Target, the UPF0122 protein CVV04_02905 from Firmicutes bacterium HGW-Firmicutes-9: MDRLVELGQLMDWYGAFLTERQRSLVRQYAYEDCSLGEIAEREGISRQAVRDAILTAETELKNMESKLNLIETNEKLRVLIEQLDNTQLNEAQKDLLRQIRELVSEEEDGV

Starting design, a 65-residue minibinder: KKKISKADKDAPLKKFRRKIEMIKRLLEELENAGHHEGDFSPKIIHLLKEIIEAIKKIIEELFNI

In silico complex, binder last:
């Protein structure tokens, strides 16, 4: 998986536990495709300070997933929902399952 | 060191918790819409409910941090 894509996913699930400054830097880096140099110019700090802050935030996000496994557990939910979709359901059940699948497939906004 | 407020953490996690509660309610409706026997899968529905309950507990623990 692309490192930036993985970072965005971690940000979607655990970004609320970062400081606002960390979220802003990670958002620029992972969601907006800004280079470290571009972020450094915007923020008025060194390129190395941007890099270090983003690496620290990424480490914190990965540590949370290693302990909480919310992303992995949600993936298990998706798999079971797909298995349920492969059973014979009546039309009311199909409609309810479609609603469930839409909710499970929504990505969390960072924040 | 970390300078995020409790309100900042609570808002996104409350939205996610509400989403999980909505999924649980829809699973209950799906189960109730099924036949007494036949072609739906009660075991899969049970597993889904257990996973959702586990996710809710994890989210509640995060709020207590």
């Amino acid at each position: 998986m692309d490192r930036l894509v993985e970072l965005g996913q971690l940000m979607d699930w655990y970004g609320a536990f970062l400081t606002e400054r960390q979220r802003s830097l990670v958002r620029q880096y992972a969601y907006e495709d800004c280079s470290l140099g571009e972020i450094a110019e915007r923020e008025g700090i060194s390129r190395q300070a941007v890099r270090d802050a983003i690496l620290t935030a990424e480490t914190e996000l990965k540590n949370m997933e290693s302990k909480l496994n919310l992303i992995e557990t949600n993936e298990k939910l998706r798999v079971l929902i797909e298995q349920l979709d492969n059973t014979q359901l009546n039309e009311a059940q199909k409609d309810l399952l479609r609603q469930i699948r839409e909710l499970v497939s929504e990505e969390e906004d960072g924040v | 060191k970390k300078k995020i407020s409790k309100a900042d953490k609570d808002a996104p996690l409350k939205k996610f918790r509400r989403k999980i509660e909505m999924i649980k309610r829809l699973l209950e409706e799906l189960e109730n819409a099924g036949h007494h026997e036949g072609d739906f899968s009660p075991k899969i529905i049970h597993l889904l409910k257990e996973i959702i309950e586990a996710i809710k507990k994890i989210i509640e623990e995060l709020f207590n941090i």

The site is a largely hydrophobic, helical surface. The binder's first helix runs from target Trp13 and Phe17 past Leu103, Ile100 and Leu96, while its second follows target Leu84, Leu80, Leu77, Leu70 and Leu68. All structures, and all verdicts on binding, are computed rather than measured. Each round makes replacements in the reference, the best binder so far.

## Round 1

I4L, K19Y, F40L and L62R together sharply decrease predicted affinity. In the reference, binder Ile4 and Leu62 both touch target Phe17, and Lys19 hydrogen-bonds to the backbone of target Glu106. Arginine may suit that aromatic neighbour poorly, but the variant has no reliable pose to inspect.

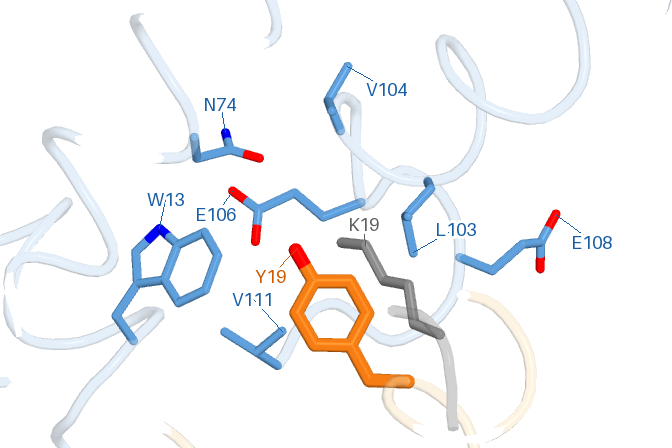
K19Y near target Leu103 and Glu106, with the old side chain gray, the new one orange and target residues blue. Only one of the repeated predictions is pictured each time, with dashes for its possible hydrogen bonds; the text follows the consensus of the predictions, so the two can differ.

## Round 2

I23P, E29F and L30I are predicted to weaken binding greatly. No convincing complex emerges. Proline probably disrupts the first helix, where binder Ile23 meets target Leu103 and Val104, and isoleucine may not match Leu30's fit against target Leu84 and Leu97.

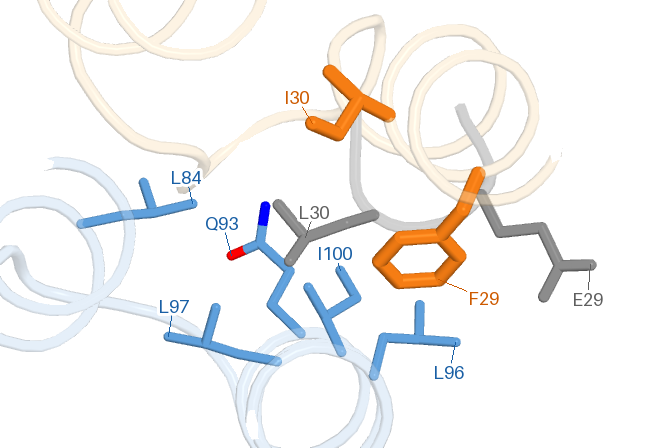
L30I and E29F, overlaid on the earlier pose, near target Leu84, Gln93 and Leu96.

## Round 3

With K19H, L48I and I58L, predicted binding is much reduced. Binder Leu48 normally rests on target Leu77, Leu80 and Ile81, and Ile58 on target Leu68 and Leu70. Altered branching could spoil these fits, though the variant's placement is too uncertain to tell.

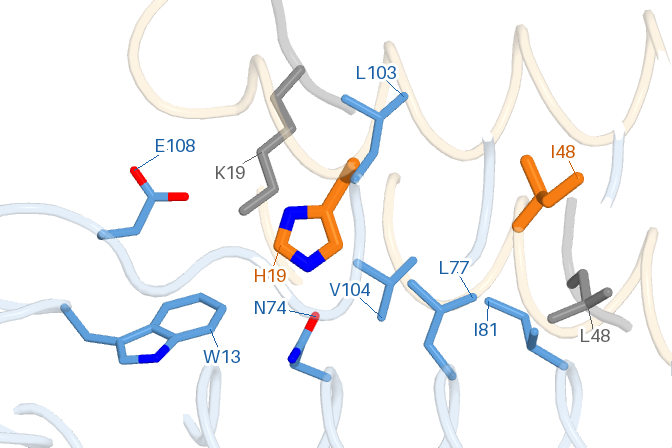
L48I and K19H, overlaid on the earlier pose, near target Leu77, Ile81 and Leu103.

## Round 4

L13I, L26Y and S41R are predicted to be very damaging. Binder Leu13 lies on target Phe17, and Leu26 on target Gln99 and Ile100. Tyrosine might crowd the latter pair, but no dependable pose confirms it.

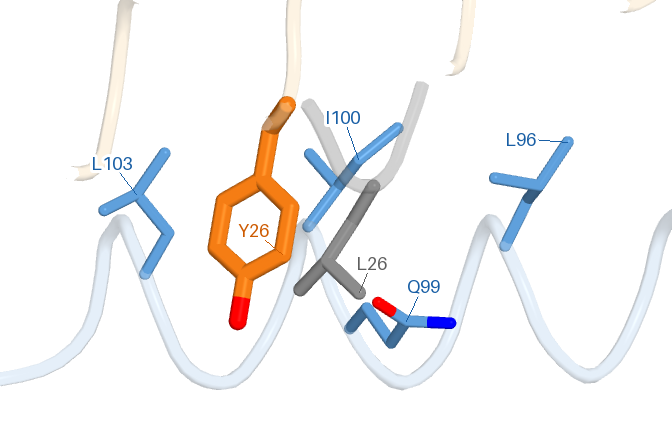
L26Y beside target Gln99 and Ile100.

## Round 5

Predicted affinity falls steeply with F16H, M22V and L26Q. The binding mode becomes uncertain. Each replacement shrinks or adds polarity to a hydrophobic side chain, plausibly leaving target Trp13, Leu103 and Ile100 less well covered.

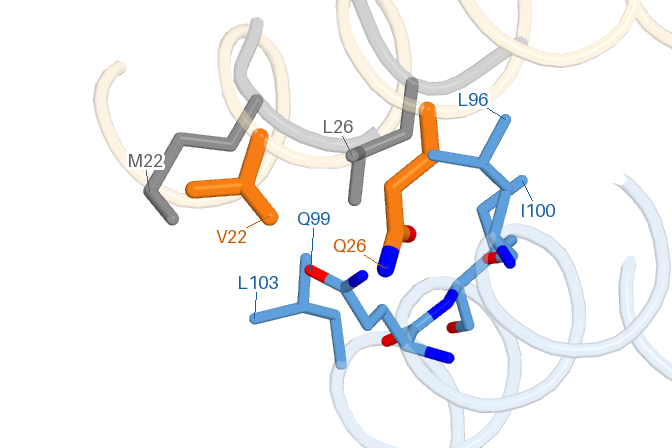
L26Q and M22V, overlaid on the earlier pose, near target Ile100 and Leu103.

## Round 6

I4K, F16I, A33S and I44Y are predicted to weaken binding severely. The variant cannot be placed reliably. It removes the binder's aromatic partner for target Trp13 and adds bulk where Ile44 meets target Leu80, Gln83 and Leu84, and either could be costly.

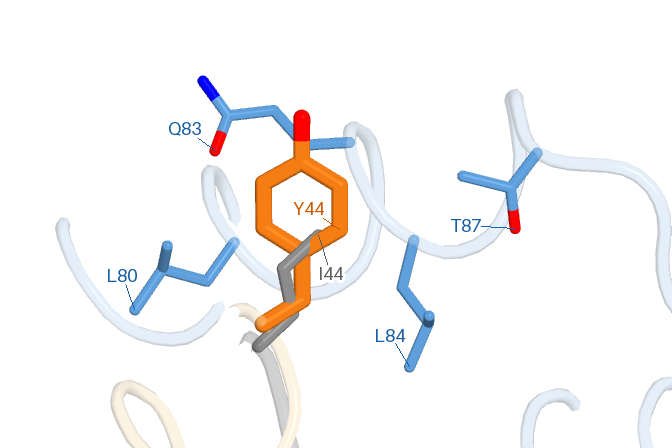
I44Y near target Leu80, Gln83 and Leu84.

## Round 7

L13V, F16N, K19Y and S41Y leave predicted binding far below the reference. Again the pose is unresolved. Valine and asparagine offer less hydrophobic surface to target Phe17 and Trp13 than binder Leu13 and Phe16 do, which may explain the loss.

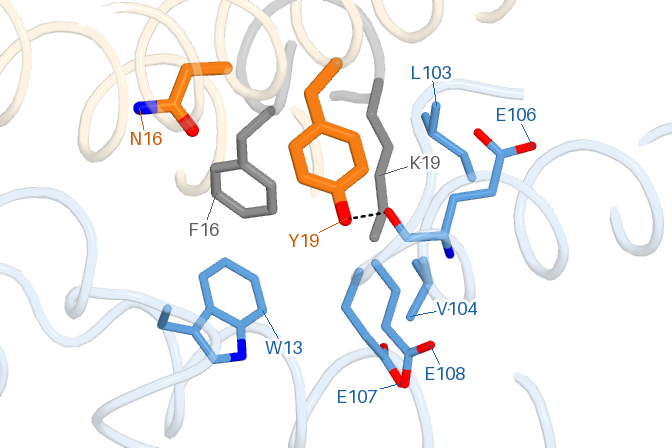
K19Y and F16N near target Trp13, Leu103 and Glu106.

## Round 8

For I4P, L30Q, F40Y and L48V, predicted affinity decreases markedly. There is no trustworthy complex, but glutamine would put a polar amide among target Leu84, Leu96 and Leu97, and valine would shorten binder Leu48's reach toward target Leu77 and Ile81.

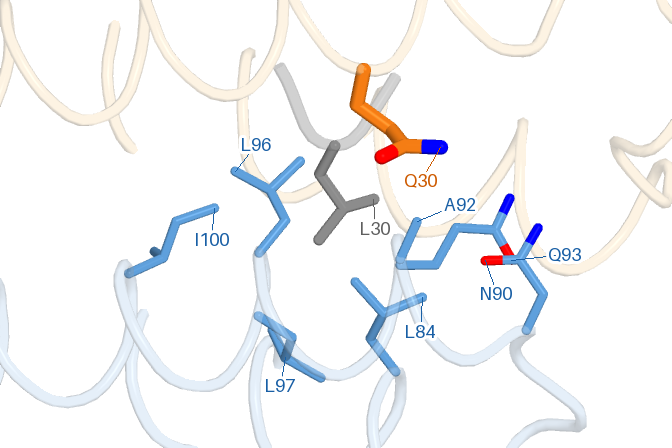
L30Q among target Leu84, Gln93, Leu96 and Leu97.

## Round 9

F16W, I51M and E61R are predicted to strengthen binding, and the variant becomes the reference. In a shifted pose, binder Trp16 keeps target Trp13 and adds Leu70, Thr73 and Asn74, as its larger ring might allow. Met51 retains isoleucine's partners, target Lys76, Leu77 and Leu80. Where Glu61 had no stable contact, Arg61 hydrogen-bonds to the backbone of target Lys67 and leans on Leu68. Their separate contributions are unknown.

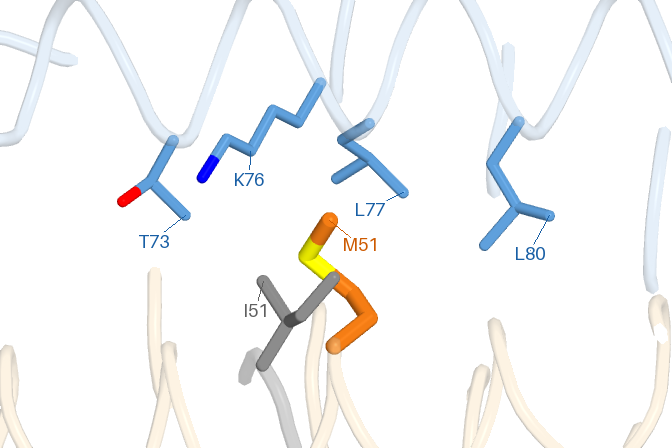
I51M against target Lys76, Leu77 and Leu80.

## Round 10

I4M, M22I, E29L and R61Y greatly reduce predicted binding. The binder moves, and its residue 4 leaves target Phe17. Ile22 only grazes the target where methionine covered Gln99, Ile100 and Leu103. Leu29 keeps target Leu96 but loses a backbone hydrogen bond to Gln93, while Tyr61 trades arginine's contacts for target Phe17 and Met64.

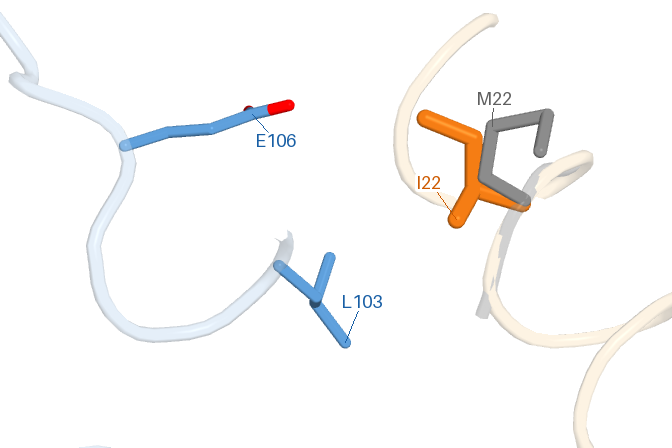
M22I near target Leu103 and Glu106, with the old binder overlaid on the new pose.

## Round 11

Predicted affinity increases with P12Q, I44A, I55V and K57Q, and all are carried forward. Binder residue 44 switches from target Leu84 to Thr87, and Val55 settles on target Leu77 where isoleucine only brushed Thr73. Gln12 scarcely touches the target, and residue 57 stays clear. These contacts explain little, though losing a helix proline or trimming bulk may help the binder seat.

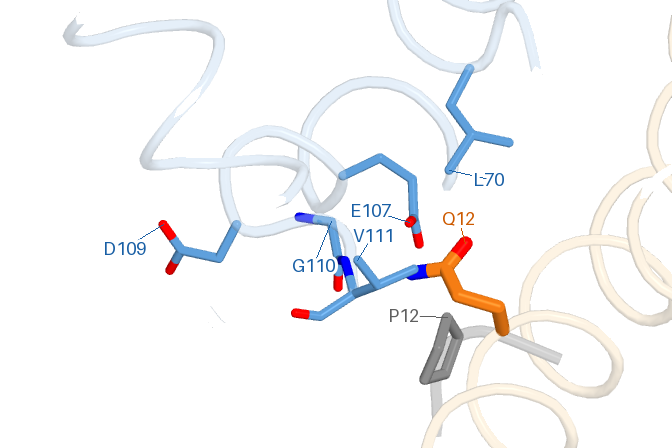
P12Q near target Leu70, Glu107 and Val111.

## Round 12

Q12E, L48F and E50D are predicted to be strongly damaging. As the pose shifts, binder Glu12 gains target Ala16 and Phe17, but Phe48 loses leucine's contact with target Leu84. Asp50 keeps target Leu80 yet forfeits the salt bridge to Lys76, perhaps because aspartate is too short.

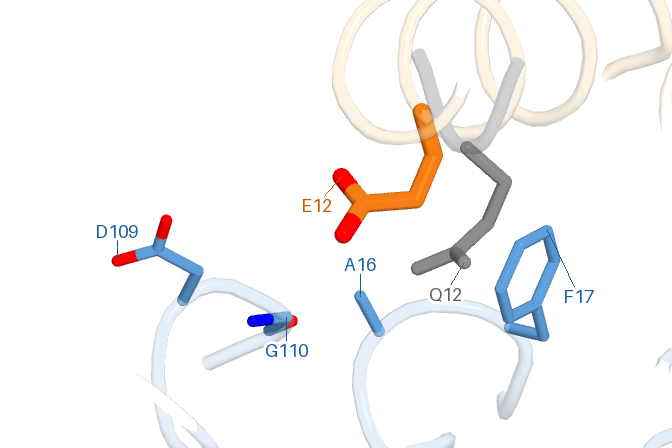
Q12E near target Ala16 and Phe17, with the old binder overlaid on the new pose.

## Round 13

R18I, I23R and E29R bring a large decrease in predicted affinity. Binder residue 18 leaves target Leu103, and Arg23 gives up Ile100 to hydrogen-bond with target Asn74. Arg29 keeps target Leu96 and bonds to Gln99. The shifted pose also parts binder Trp16 from target Trp13, so the new polar bonds apparently cannot repay the lost packing.

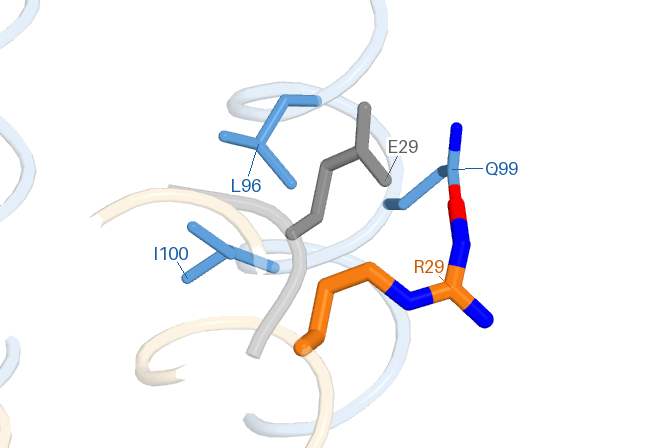
E29R near target Leu96 and Gln99, with the old binder overlaid on the new pose.

## Round 14

With I20Y, M22E and D39N, predicted binding is improved, giving a new reference. Binder positions 20 and 39 previously had no lasting contact. Now Tyr20 lies on target Leu70 and hydrogen-bonds to Asn74, while Asn39 bonds to target Gln93. Glu22 keeps only target Leu103 of methionine's partners. The pose also shifts, bringing binder Lys9 and Leu13 onto target Phe17, so the gain may be shared widely.

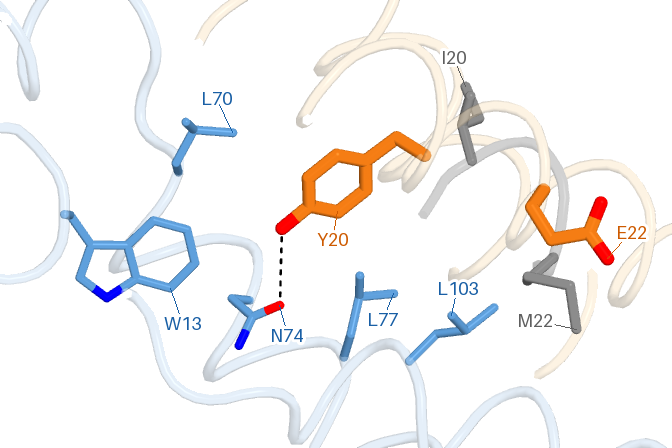
M22E and I20Y near target Leu70, Asn74 and Leu103, with the old binder overlaid on the new pose.

## Round 15

W16Y, L47I and V55Y are predicted to weaken binding substantially. Binder Tyr16 keeps target Trp13, Leu70 and the hydrogen bond to Glu108, and bonds to the Trp13 backbone, but loses tryptophan's contacts with Tyr14 and Phe17. Ile47 adds target Leu80, whereas Tyr55, possibly too bulky, leaves Leu77. The hydrogen bonds from binder Tyr20 and Asn39 also disappear.

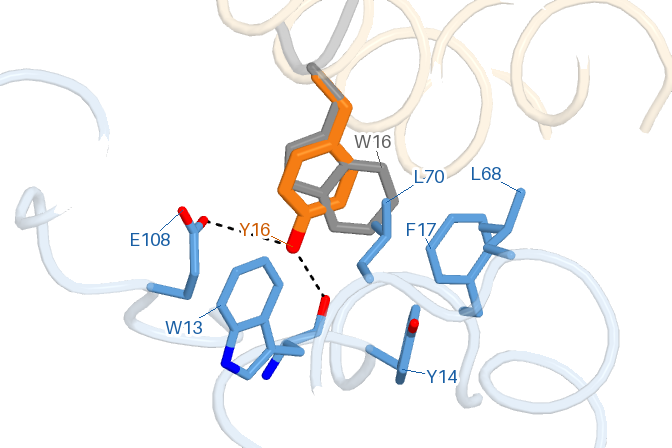
W16Y among target Trp13, Tyr14, Phe17 and Glu108.

## Round 16

Predicted affinity decreases with Y20K, L30F, I58Y and L62M. Binder Lys20 keeps the bond to target Asn74 and exchanges Leu70 for Leu77 and a salt bridge to Glu107. Phe30 adds target Leu84 and Leu89, Tyr58 adds Leu68, and Met62 stays on Leu68. These contacts do not explain the decline, although binder Trp16 loses its bond to target Glu108.

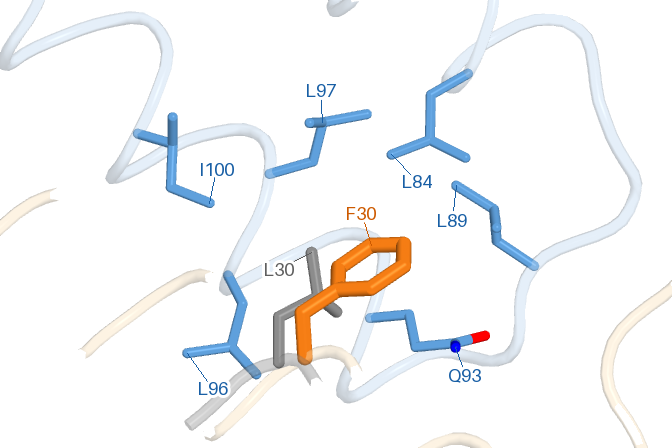
L30F among target Leu84, Leu89, Gln93 and Leu96.

## Round 17

K2P, K3P, L30Q and I58V are predicted to be highly damaging. The prolines replace lysines that hardly engage the target. Binder Gln30 loses leucine's hold on target Gln93 and Leu96, and Val58 keeps Thr73 but not Leu70. Thinner hydrophobic packing is a likely cause, and the shifted binder also gives up contacts with target Phe17.

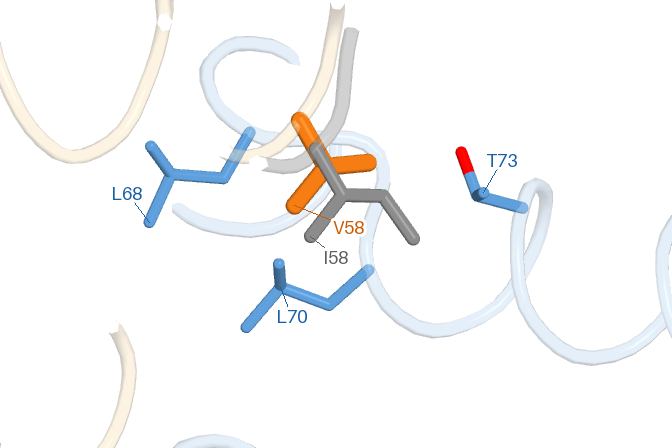
I58V near target Leu68, Leu70 and Thr73.

## Round 18

L13V, M51E and I58D leave predicted binding greatly reduced. Binder Val13 still meets target Phe17. In an altered pose, Glu51 forms a salt bridge with target Lys76 but abandons Leu77, Leu80 and Ile81, while Asp58 leaves target Leu70 and Thr73. Carboxylates are costly to bury, which probably keeps them off this hydrophobic stripe.

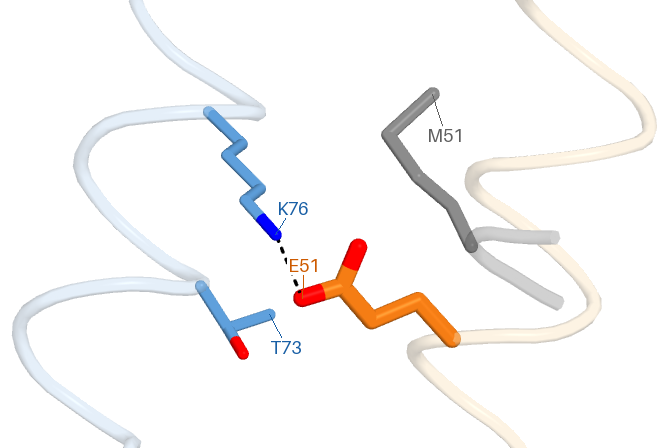
M51E near target Thr73 and Lys76, with the old binder overlaid on the new pose.

## The final design

The best design combines the replacements of rounds 9, 11 and 14. Its modelled interface is confident, and its predicted binding is far stronger than at the start.

Final sequence: KKKISKADKDAQLKKWRRKYEEIKRLLEELENAGHHEGNFSPKAIHLLKEMIEAVKQIIERLFNI

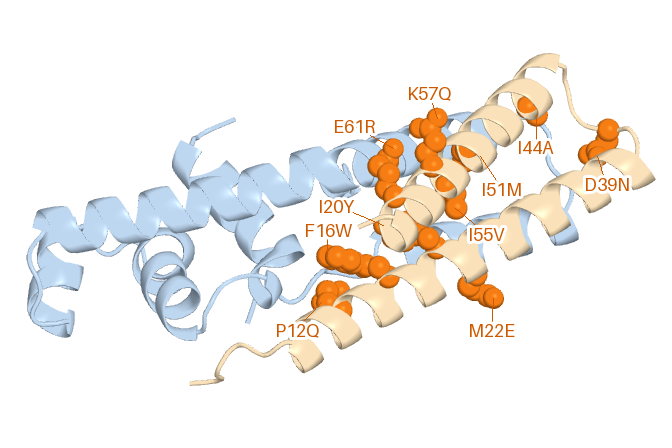
The final complex, with the target pale blue, the binder pale orange and side chains that differ from the start as orange spheres.

Because replacements come in groups, single-position preferences remain inferences. On the first helix, the predictions favor a large aromatic at binder position 16, where tryptophan spans target Trp13, Tyr14, Phe17 and Leu70 and bonds to Glu108. Beside it, Tyr20 offers a ring to target Leu70 and a hydrogen bond to Asn74. Binder Ile4 and Leu13 cover target Phe17, while aliphatic residues at 23, 26, 27 and 30 follow target Leu103, Ile100 and Leu96.

On the second helix, they favor a small residue at 44 and hydrophobic Leu47, Met51, Val55, Ile58 and Leu62 along the target stripe from Leu84 to Leu68. Polar binder residues fit at the margins: Lys19 by target Glu108, Asn39 by Gln93, Glu50 by Lys76 and Arg61 by the Leu68 backbone.

The predictions argue against proline within a helix, charge at binder positions 23, 51 or 58, glutamine at 26 or 30, smaller residues at 16, and bulky aromatics at 44, 48 or 55. Above all, they favor keeping the hydrophobic packing over trading it for a new hydrogen bond or salt bridge.